Designing a nanobody against a Bacillota L7Ae-family ribosomal protein

The site on ribosomal protein L7Ae/L30e/S12e/Gadd45 from Bacillota poses a mixed chemical problem. Its largely helical surface sets leucines beside a glutamate, a histidine and a glutamine, so a binder has to cover hydrocarbon without stranding polar groups away from water.

Target sequence: MTQKAYDMLGLAQRAGKLISGEAAVEANLHKGKGKLVILANDASARTKNKFIQLAGLTGVQHIIAGDKMRFGISLGKSPRSVLCITDEGFARRIKELFSSNL

Starting nanobody (VHH): QLQLVESGGGLVQAGGSLRLSCTASGSTYYMGWFRQGPGKEREFVASIRVSDGTTYYVDSVKGRFTISRDNAKNTLYLQMNSLKSEDTAVYYCAAVNADDLSLDIHWGKGTRVTVSS

Folding the sequences together gives this model.
Amino acid sequence: MTQKAYDMLGLAQRAGKLISGEAAVEANLHKGKGKLVILANDASARTKNKFIQLAGLTGVQHIIAGDKMRFGISLGKSPRSVLCITDEGFARRIKELFSSNL
Amino acid sequence: QLQLVESGGGLVQAGGSLRLSCTASGSTYYMGWFRQGPGKEREFVASIRVSDGTTYYVDSVKGRFTISRDNAKNTLYLQMNSLKSEDTAVYYCAAVNADDLSLDIHWGKGTRVTVSS
């Protein structure tokens, strides 16, 4: 919903604090550096279940927000089902922005 | 091929305790417990990072459940105290293989816990 949230994703990407894509996020969670997993609303149930479970197992919070196409546009990439924020400040702000009803 | 074998489930009255065990056949980076109640999705309960013993819990079990691991036996435990009827579920051991670059989650067959009022 909020364009500010998508703008913040772009900023996090340019700052090197965002990982996108299933393989890359999986590898990042393995290294213990993730702070927030973001799953697109239109990601497949299989993908959502997998990454919700991985986030739990590795001690990382998750949200379901946005959509694959808008994620891709915000990052200058093809559509993305899953993102991981690796910086606590960005993670907190992005979580706040997506939980807004605007 | 990482294999996980759970044990320790059973029937217990509310307020009671159970201890679940899970033995892994290989090296793991993370081990944990998930559960699936009647008509519900499988949900995270607790996990432990093998390298340093850091633990994570879902809020609903904090203070009641304790996850721990015996490195020598490669065995994961879940001590479940002050059990409530909403804890009734099949409990699944889960792990990520230390020797696998992917974080494919390996699952046990599950052990049933029933908490009666």

All structures and outcomes here are computed predictions, untested by experiment. Numbering is sequential along each chain, rather than by an antibody scheme. Each trial changes binder residues in the template, meaning the best design so far.

At the start, binder Tyr30, Phe34, Phe44, Ser47, Tyr56, Ile105 and Trp107 cover the target between Gln53 and Gly59. Binder Tyr29 and Leu103 reach target His30, and binder Asp104 sits near the like-charged target Glu26.

1. Ser47 goes to Ile and Asp104 to His. Ser47, in the framework, rests against target Leu57 and hydrogen-bonds to its backbone; Asp104, in the CDR3 loop, neighbours target Glu26. For this binder, the pair is predicted to hinder binding greatly, and the template stays. No reliable pose emerges. Losing the serine hydroxyl may outweigh any relief of charge repulsion, but neither change is isolated.

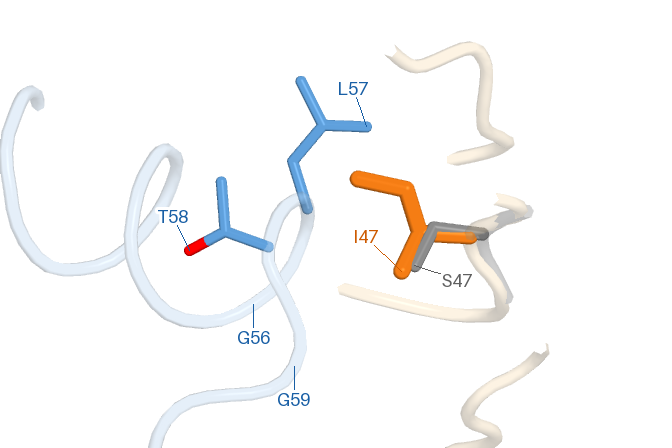
Ser47 (gray) to Ile (orange), laid onto the template pose, with target Gly56 through Gly59 in blue. Each close-up shows one of several predicted models, with close polar atoms joined by dashes; the discussion ignores those that don't recur across predictions.

2. Val96, which grazes target Leu57 from the base of CDR3, goes to Thr. On this prediction, the change would make binding stronger, and it enters the template. Thr96 also only grazes Leu57, while binder Tyr29 gains a hydrogen bond to the target His30 backbone, suggesting an indirect benefit.

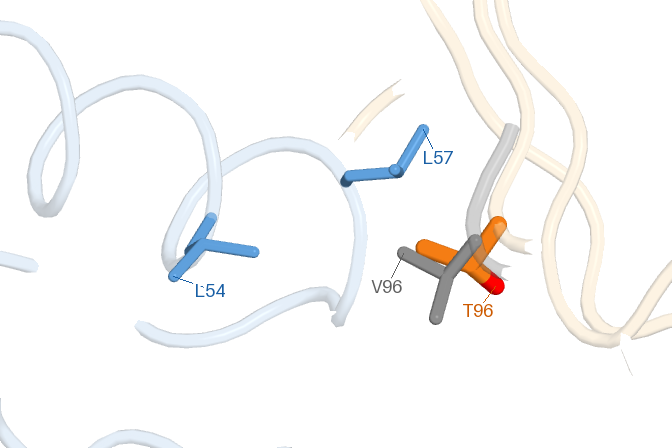
Val96 to Thr, with target Leu54 and Leu57.

3. In CDR3, Asn97 goes to Ala and Leu103 to Val. Asn97 has no lasting contact; Leu103 touches target Glu26, Leu29, His30 and Leu54, and its backbone hydrogen-bonds to Glu26. Given both changes, the model expects improved binding, and both are kept. Ala97 brushes target His30, and Val103 gives up Leu29 and the Glu26 bond. Binder Tyr29 loses its hydrogen bond, but binder Tyr30 and Thr96 now meet His30, Thr96 with a hydrogen bond. Smaller side chains may let the histidine settle closer.

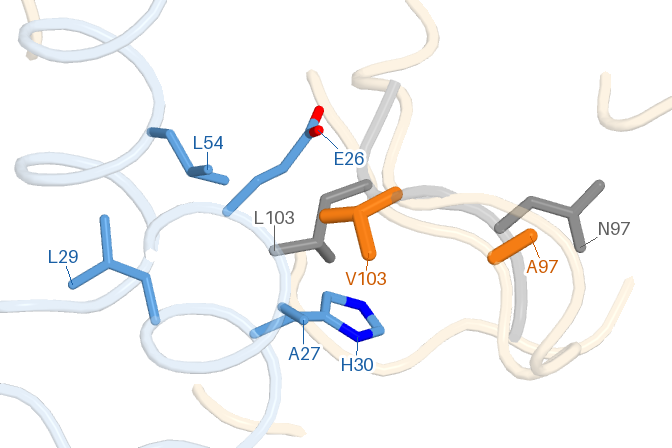
Leu103 to Val and Asn97 to Ala, with target Glu26, Leu29, His30 and Leu54.

4. Ser102, without a steady partner, goes to Thr, and Val103, against target Glu26, His30 and Leu54, goes to Gly. The sequence containing both is predicted to bind more loosely and is dropped. Gly103 only skims His30 and Leu54, and target His30 loses its Tyr30 contact and Thr96 hydrogen bond. The lost valine packing seems to go uncompensated here.

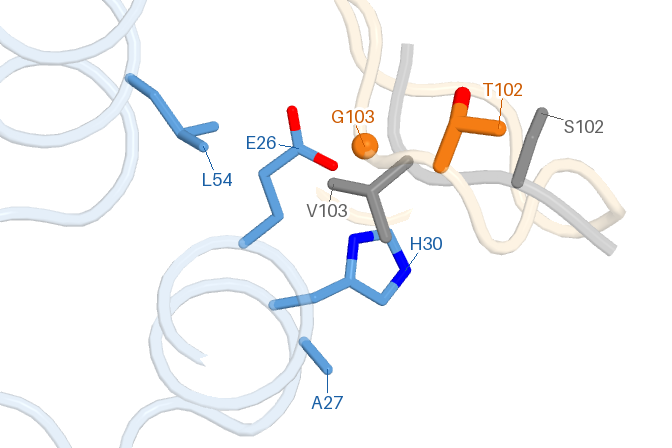
Val103 to Gly and Ser102 to Thr, with target Glu26, Ala27, His30 and Leu54.

5. Ser102, which has no steady partner, goes to Thr alone. For this binder, the change is computed to be about binding-neutral, and the template stays. Thr102 finds no partner either, which points to Gly103 as the liability in trial 4.

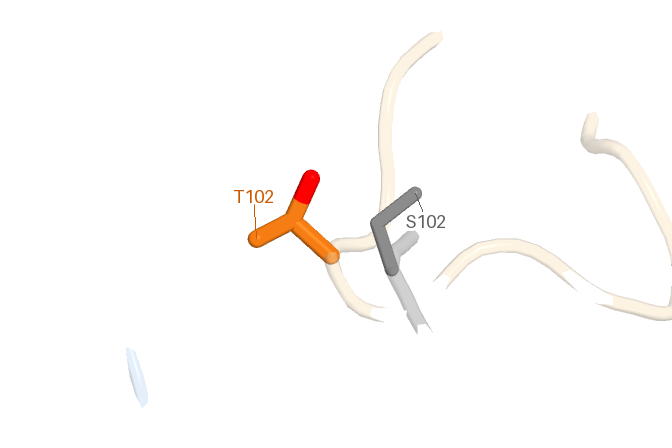
Ser102 to Thr, with no target residue near enough to draw.

6. Tyr29 goes to Ala, Asp100 to Ser and Val103 to Gly. Tyr29, in CDR1, leans on target His30, Asp100 has no stable contact, and Val103 touches target Glu26, His30 and Leu54. On this prediction, the set would make binding stronger, and it becomes the template. Packing fades at binder positions 29 and 103, and binder Tyr30 leaves His30. Instead, the binder backbone forms hydrogen bonds, from Ala97, Ser100 and Ser102 to target His30, and from Gly103 and Asp104 to target Glu26. Glycine's flexibility plausibly pays when accompanying changes let the loop rearrange.

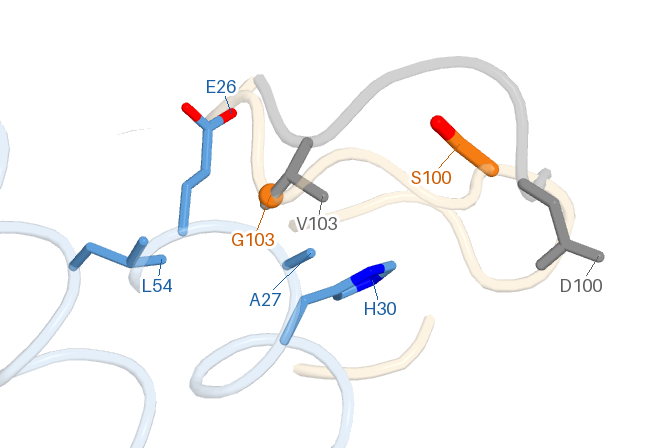
Val103 to Gly and Asp100 to Ser, with target Glu26, Ala27, His30 and Leu54.

7. Gly103, whose backbone bonds to target Glu26, returns to Leu. Given this change, the model expects diminished binding, so glycine stays. Leucine lies against target Glu26, Ala27 and His30, but the backbone bonds from binder positions 100, 102, 103 and 104 disappear. In this version of the loop, bulk apparently disrupts the backbone's approach.

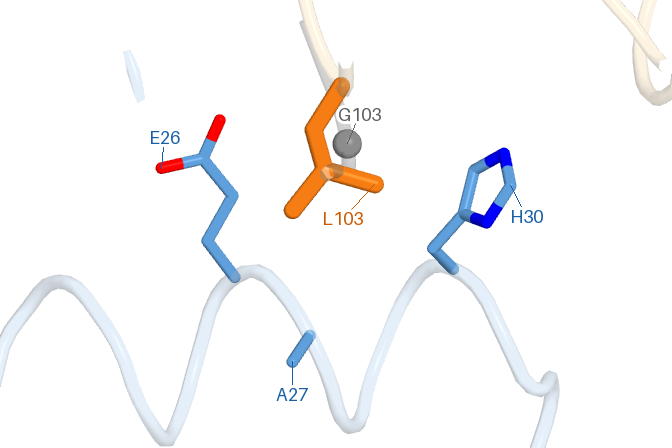
Gly103 to Leu, with target Glu26, Ala27 and His30.

8. Ala29, just reaching target His30, goes to Ser, and Ser102, backbone-bonded to the same histidine, goes to Gly. The sequence containing both is predicted to bind about as tightly, and the template stays. Gly102 keeps the bond, which needs no side chain. Ser29 touches and hydrogen-bonds to His30, and binder Tyr30 regains contact there; the contacts do not explain why no benefit follows.

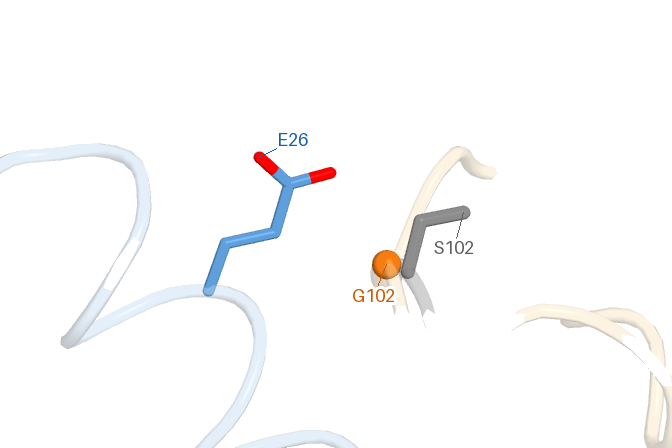
Ser102 to Gly, with target Glu26.

9. Ile105, a CDR3 residue nestled against target Gln53, Leu54 and Leu57, goes to Arg. For this binder, the change is predicted to hinder binding severely and is rejected. The nanobody takes a different pose, with Arg105 touching Leu57 and bonding to its backbone. A long, charged side chain probably cannot occupy the nonpolar space that isoleucine fills.

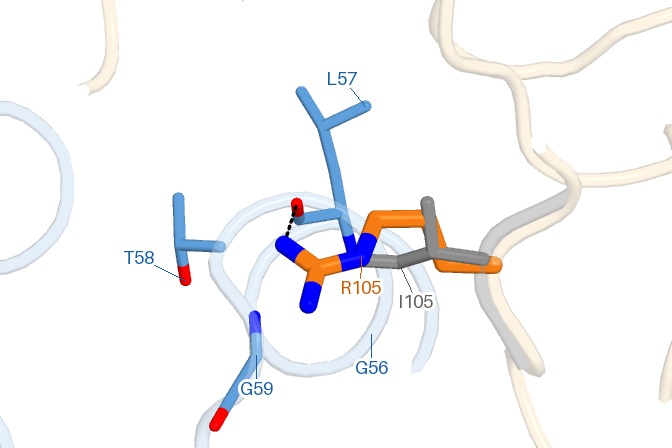
Ile105 to Arg, the template laid onto the new pose, with target Gly56 through Gly59.

10. Leu101, in glancing contact with target Ala27 and His30, goes to Ile. On this prediction, binding would be little different, and the template stays. Isoleucine makes the same faint contacts, so branching seems unimportant at this peripheral position.

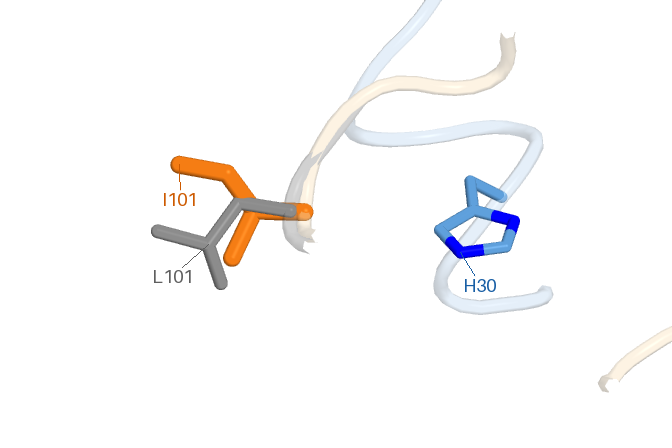
Leu101 to Ile, with target His30.

11. Tyr30, a CDR1 residue covering target Leu57 and Thr58, goes to Thr, and Ile105, against target Gln53, Leu54 and Leu57, goes to Tyr. Given the pair, the model expects greatly diminished binding, and neither is kept. No pose is dependable. Threonine may leave a gap, tyrosine may crowd the helix, or both.

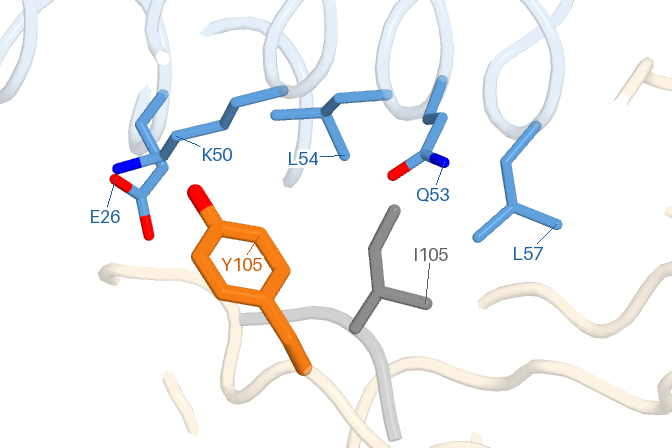
Ile105 to Tyr, laid onto the template pose, with target Gln53, Leu54 and Leu57.

12. Tyr56, just past CDR2 and lying over target Thr58 and Gly59, goes to Glu. The sequence containing it is predicted to bind far more loosely and is dropped. The model cannot place it with confidence. A flat ring likely suits the backbone exposed at glycine, where a carboxylate would shed water for little return.

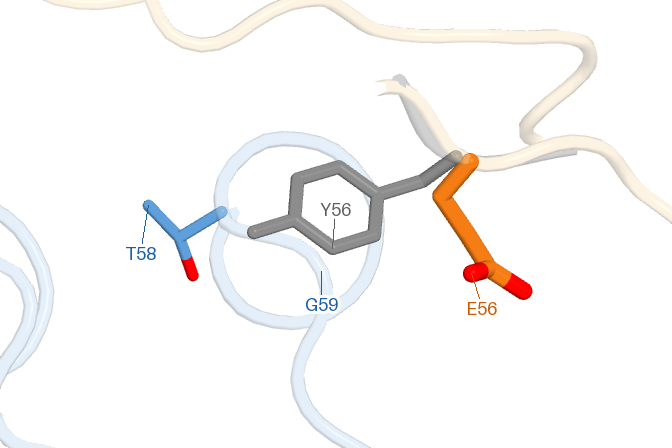
Tyr56 to Glu, laid onto the template pose, with target Thr58 and Gly59.

13. Thr96, which touches and hydrogen-bonds to target His30, goes to Gln. For this binder, the change is expected to hinder binding, so threonine stays. Gln96 retains both interactions and reaches target Leu57, and binder Ser47 gains a bond to the target Gly56 backbone. However, binder Ala97 and Ser102 lose their bonds to His30, suggesting that the longer side chain disturbs the loop's fit.

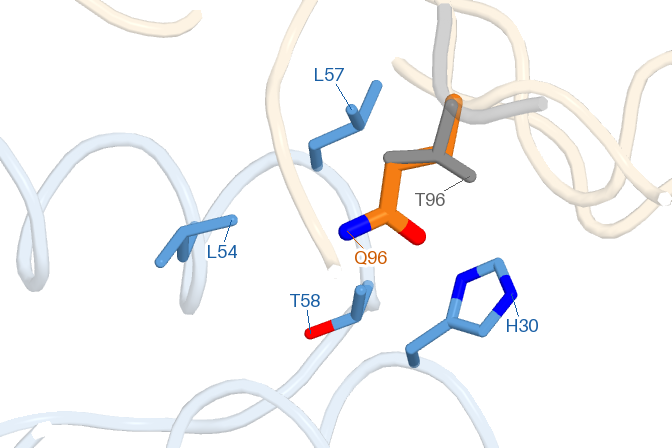
Thr96 to Gln, with target His30, Leu54, Leu57 and Thr58.

14. Tyr30, on target Leu57 and Thr58, goes to Ile, and Tyr56, on target Thr58 and Gly59, goes to Leu. On this prediction, the pair would make binding much weaker, and the template stays. No convincing pose is found. Hydrophobicity alone seems unable to replace tyrosine in at least one of these positions.

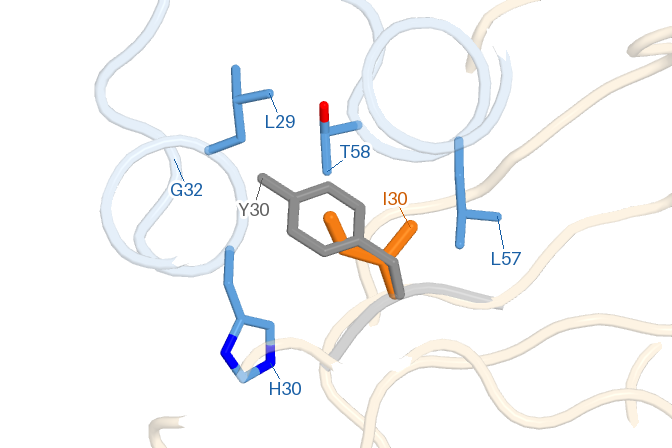
Tyr30 to Ile, laid onto the template pose, with target His30, Leu57 and Thr58.

15. Ser102, backbone-bonded to target His30, goes to Gly, and Ile105, against target Gln53, Leu54 and Leu57, goes to Leu. Given both, the model expects diminished binding, and neither is kept. Leu105 meets the same residues, but Gly102 lacks the His30 bond, binder Thr96 loses its His30 packing, and binder Gly103 loses its bond to target Glu26. Since Gly102 is tolerated in trial 8, leucine's shape is the likelier cause, though it is not tested alone.

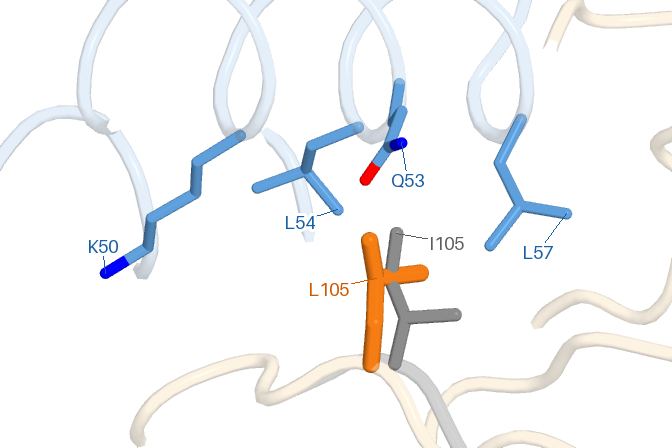
Ile105 to Leu, with target Lys50, Gln53, Leu54 and Leu57.

16. Tyr30 goes to Asp, binder Gly32 to Ile and Ile105 to Lys. Gly32 scarcely reaches target Leu57, while the other two press against it and its neighbours. The sequence containing all three is predicted to bind far more loosely and is dropped. It has no trustworthy pose. Charges and added bulk around a leucine are plausible causes, but cannot be separated.

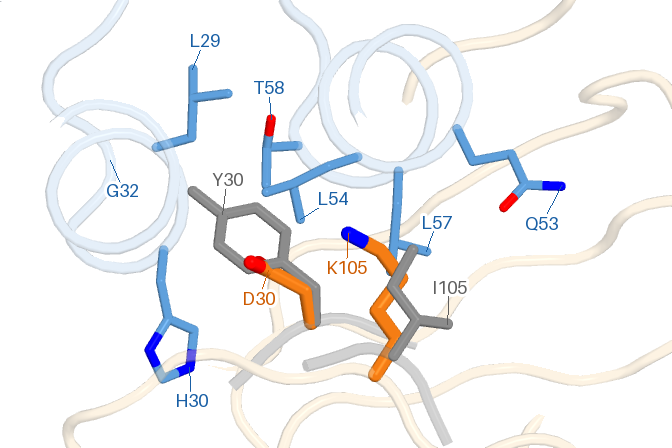
Ile105 to Lys and Tyr30 to Asp, laid onto the template pose, with target Gln53, Leu54, Leu57 and Thr58.

17. Ser102, backbone-bonded to target His30, goes to His. For this binder, the change is predicted to be roughly binding-neutral, and the template stays. His102 only brushes target Glu26 and His30, without the bond, and binder Thr96 loses its His30 packing. The remaining loop contacts presumably suffice.

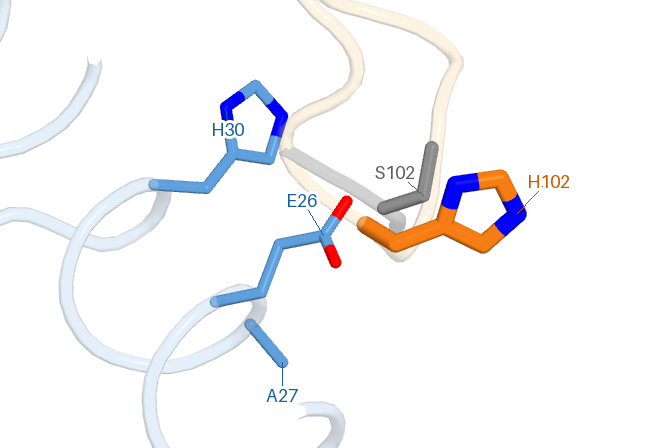
Ser102 to His, with target Glu26, Ala27 and His30.

The best design is the template from trial 6, predicted to bind far better than the start, with a confidently modelled interface. It carries Tyr29 to Ala, Val96 to Thr, Asn97 to Ala, Asp100 to Ser and Leu103 to Gly.

Final sequence: QLQLVESGGGLVQAGGSLRLSCTASGSTAYMGWFRQGPGKEREFVASIRVSDGTTYYVDSVKGRFTISRDNAKNTLYLQMNSLKSEDTAVYYCAATAADSLSGDIHWGKGTRVTVSS

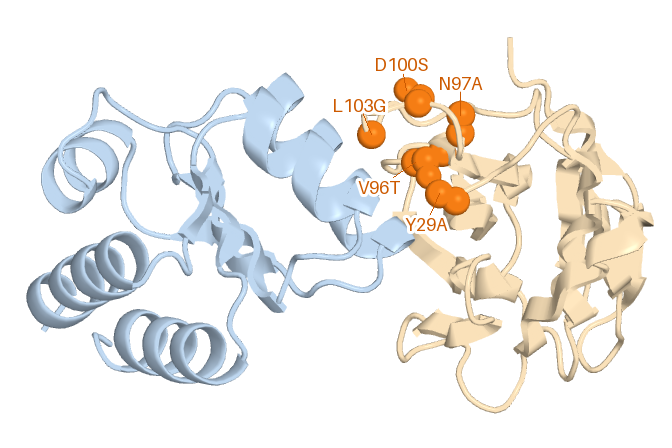
The final complex, target pale blue and binder pale orange, with side chains that differ from the start as orange spheres.

The predictions favor a largely aromatic, uncharged surface around target Leu57 and its neighbours. Binder Ile105 and Tyr56 have the clearest support. Tyr30 and the hydrogen-bonding Ser47 also look worth keeping, although they are changed only in combinations, while Phe34, Phe44 and Trp107 make contacts but go untested.

At target His30 and Glu26, the predictions favor a CDR3 with small residues: Thr96 against the histidine, and Ala97, Ser100 and Gly103 bonding through the backbone, as Asp104 does despite its charge. Gly103 is favored only in company with Ala29 and Ser100, and binder positions 101 and 102 tolerate the substitutions tried. The predictions argue against charge at binder positions 56 and 105, replacing the interface tyrosines, and larger side chains at 96 or 103 that add packing at the expense of the loop's hydrogen bonds.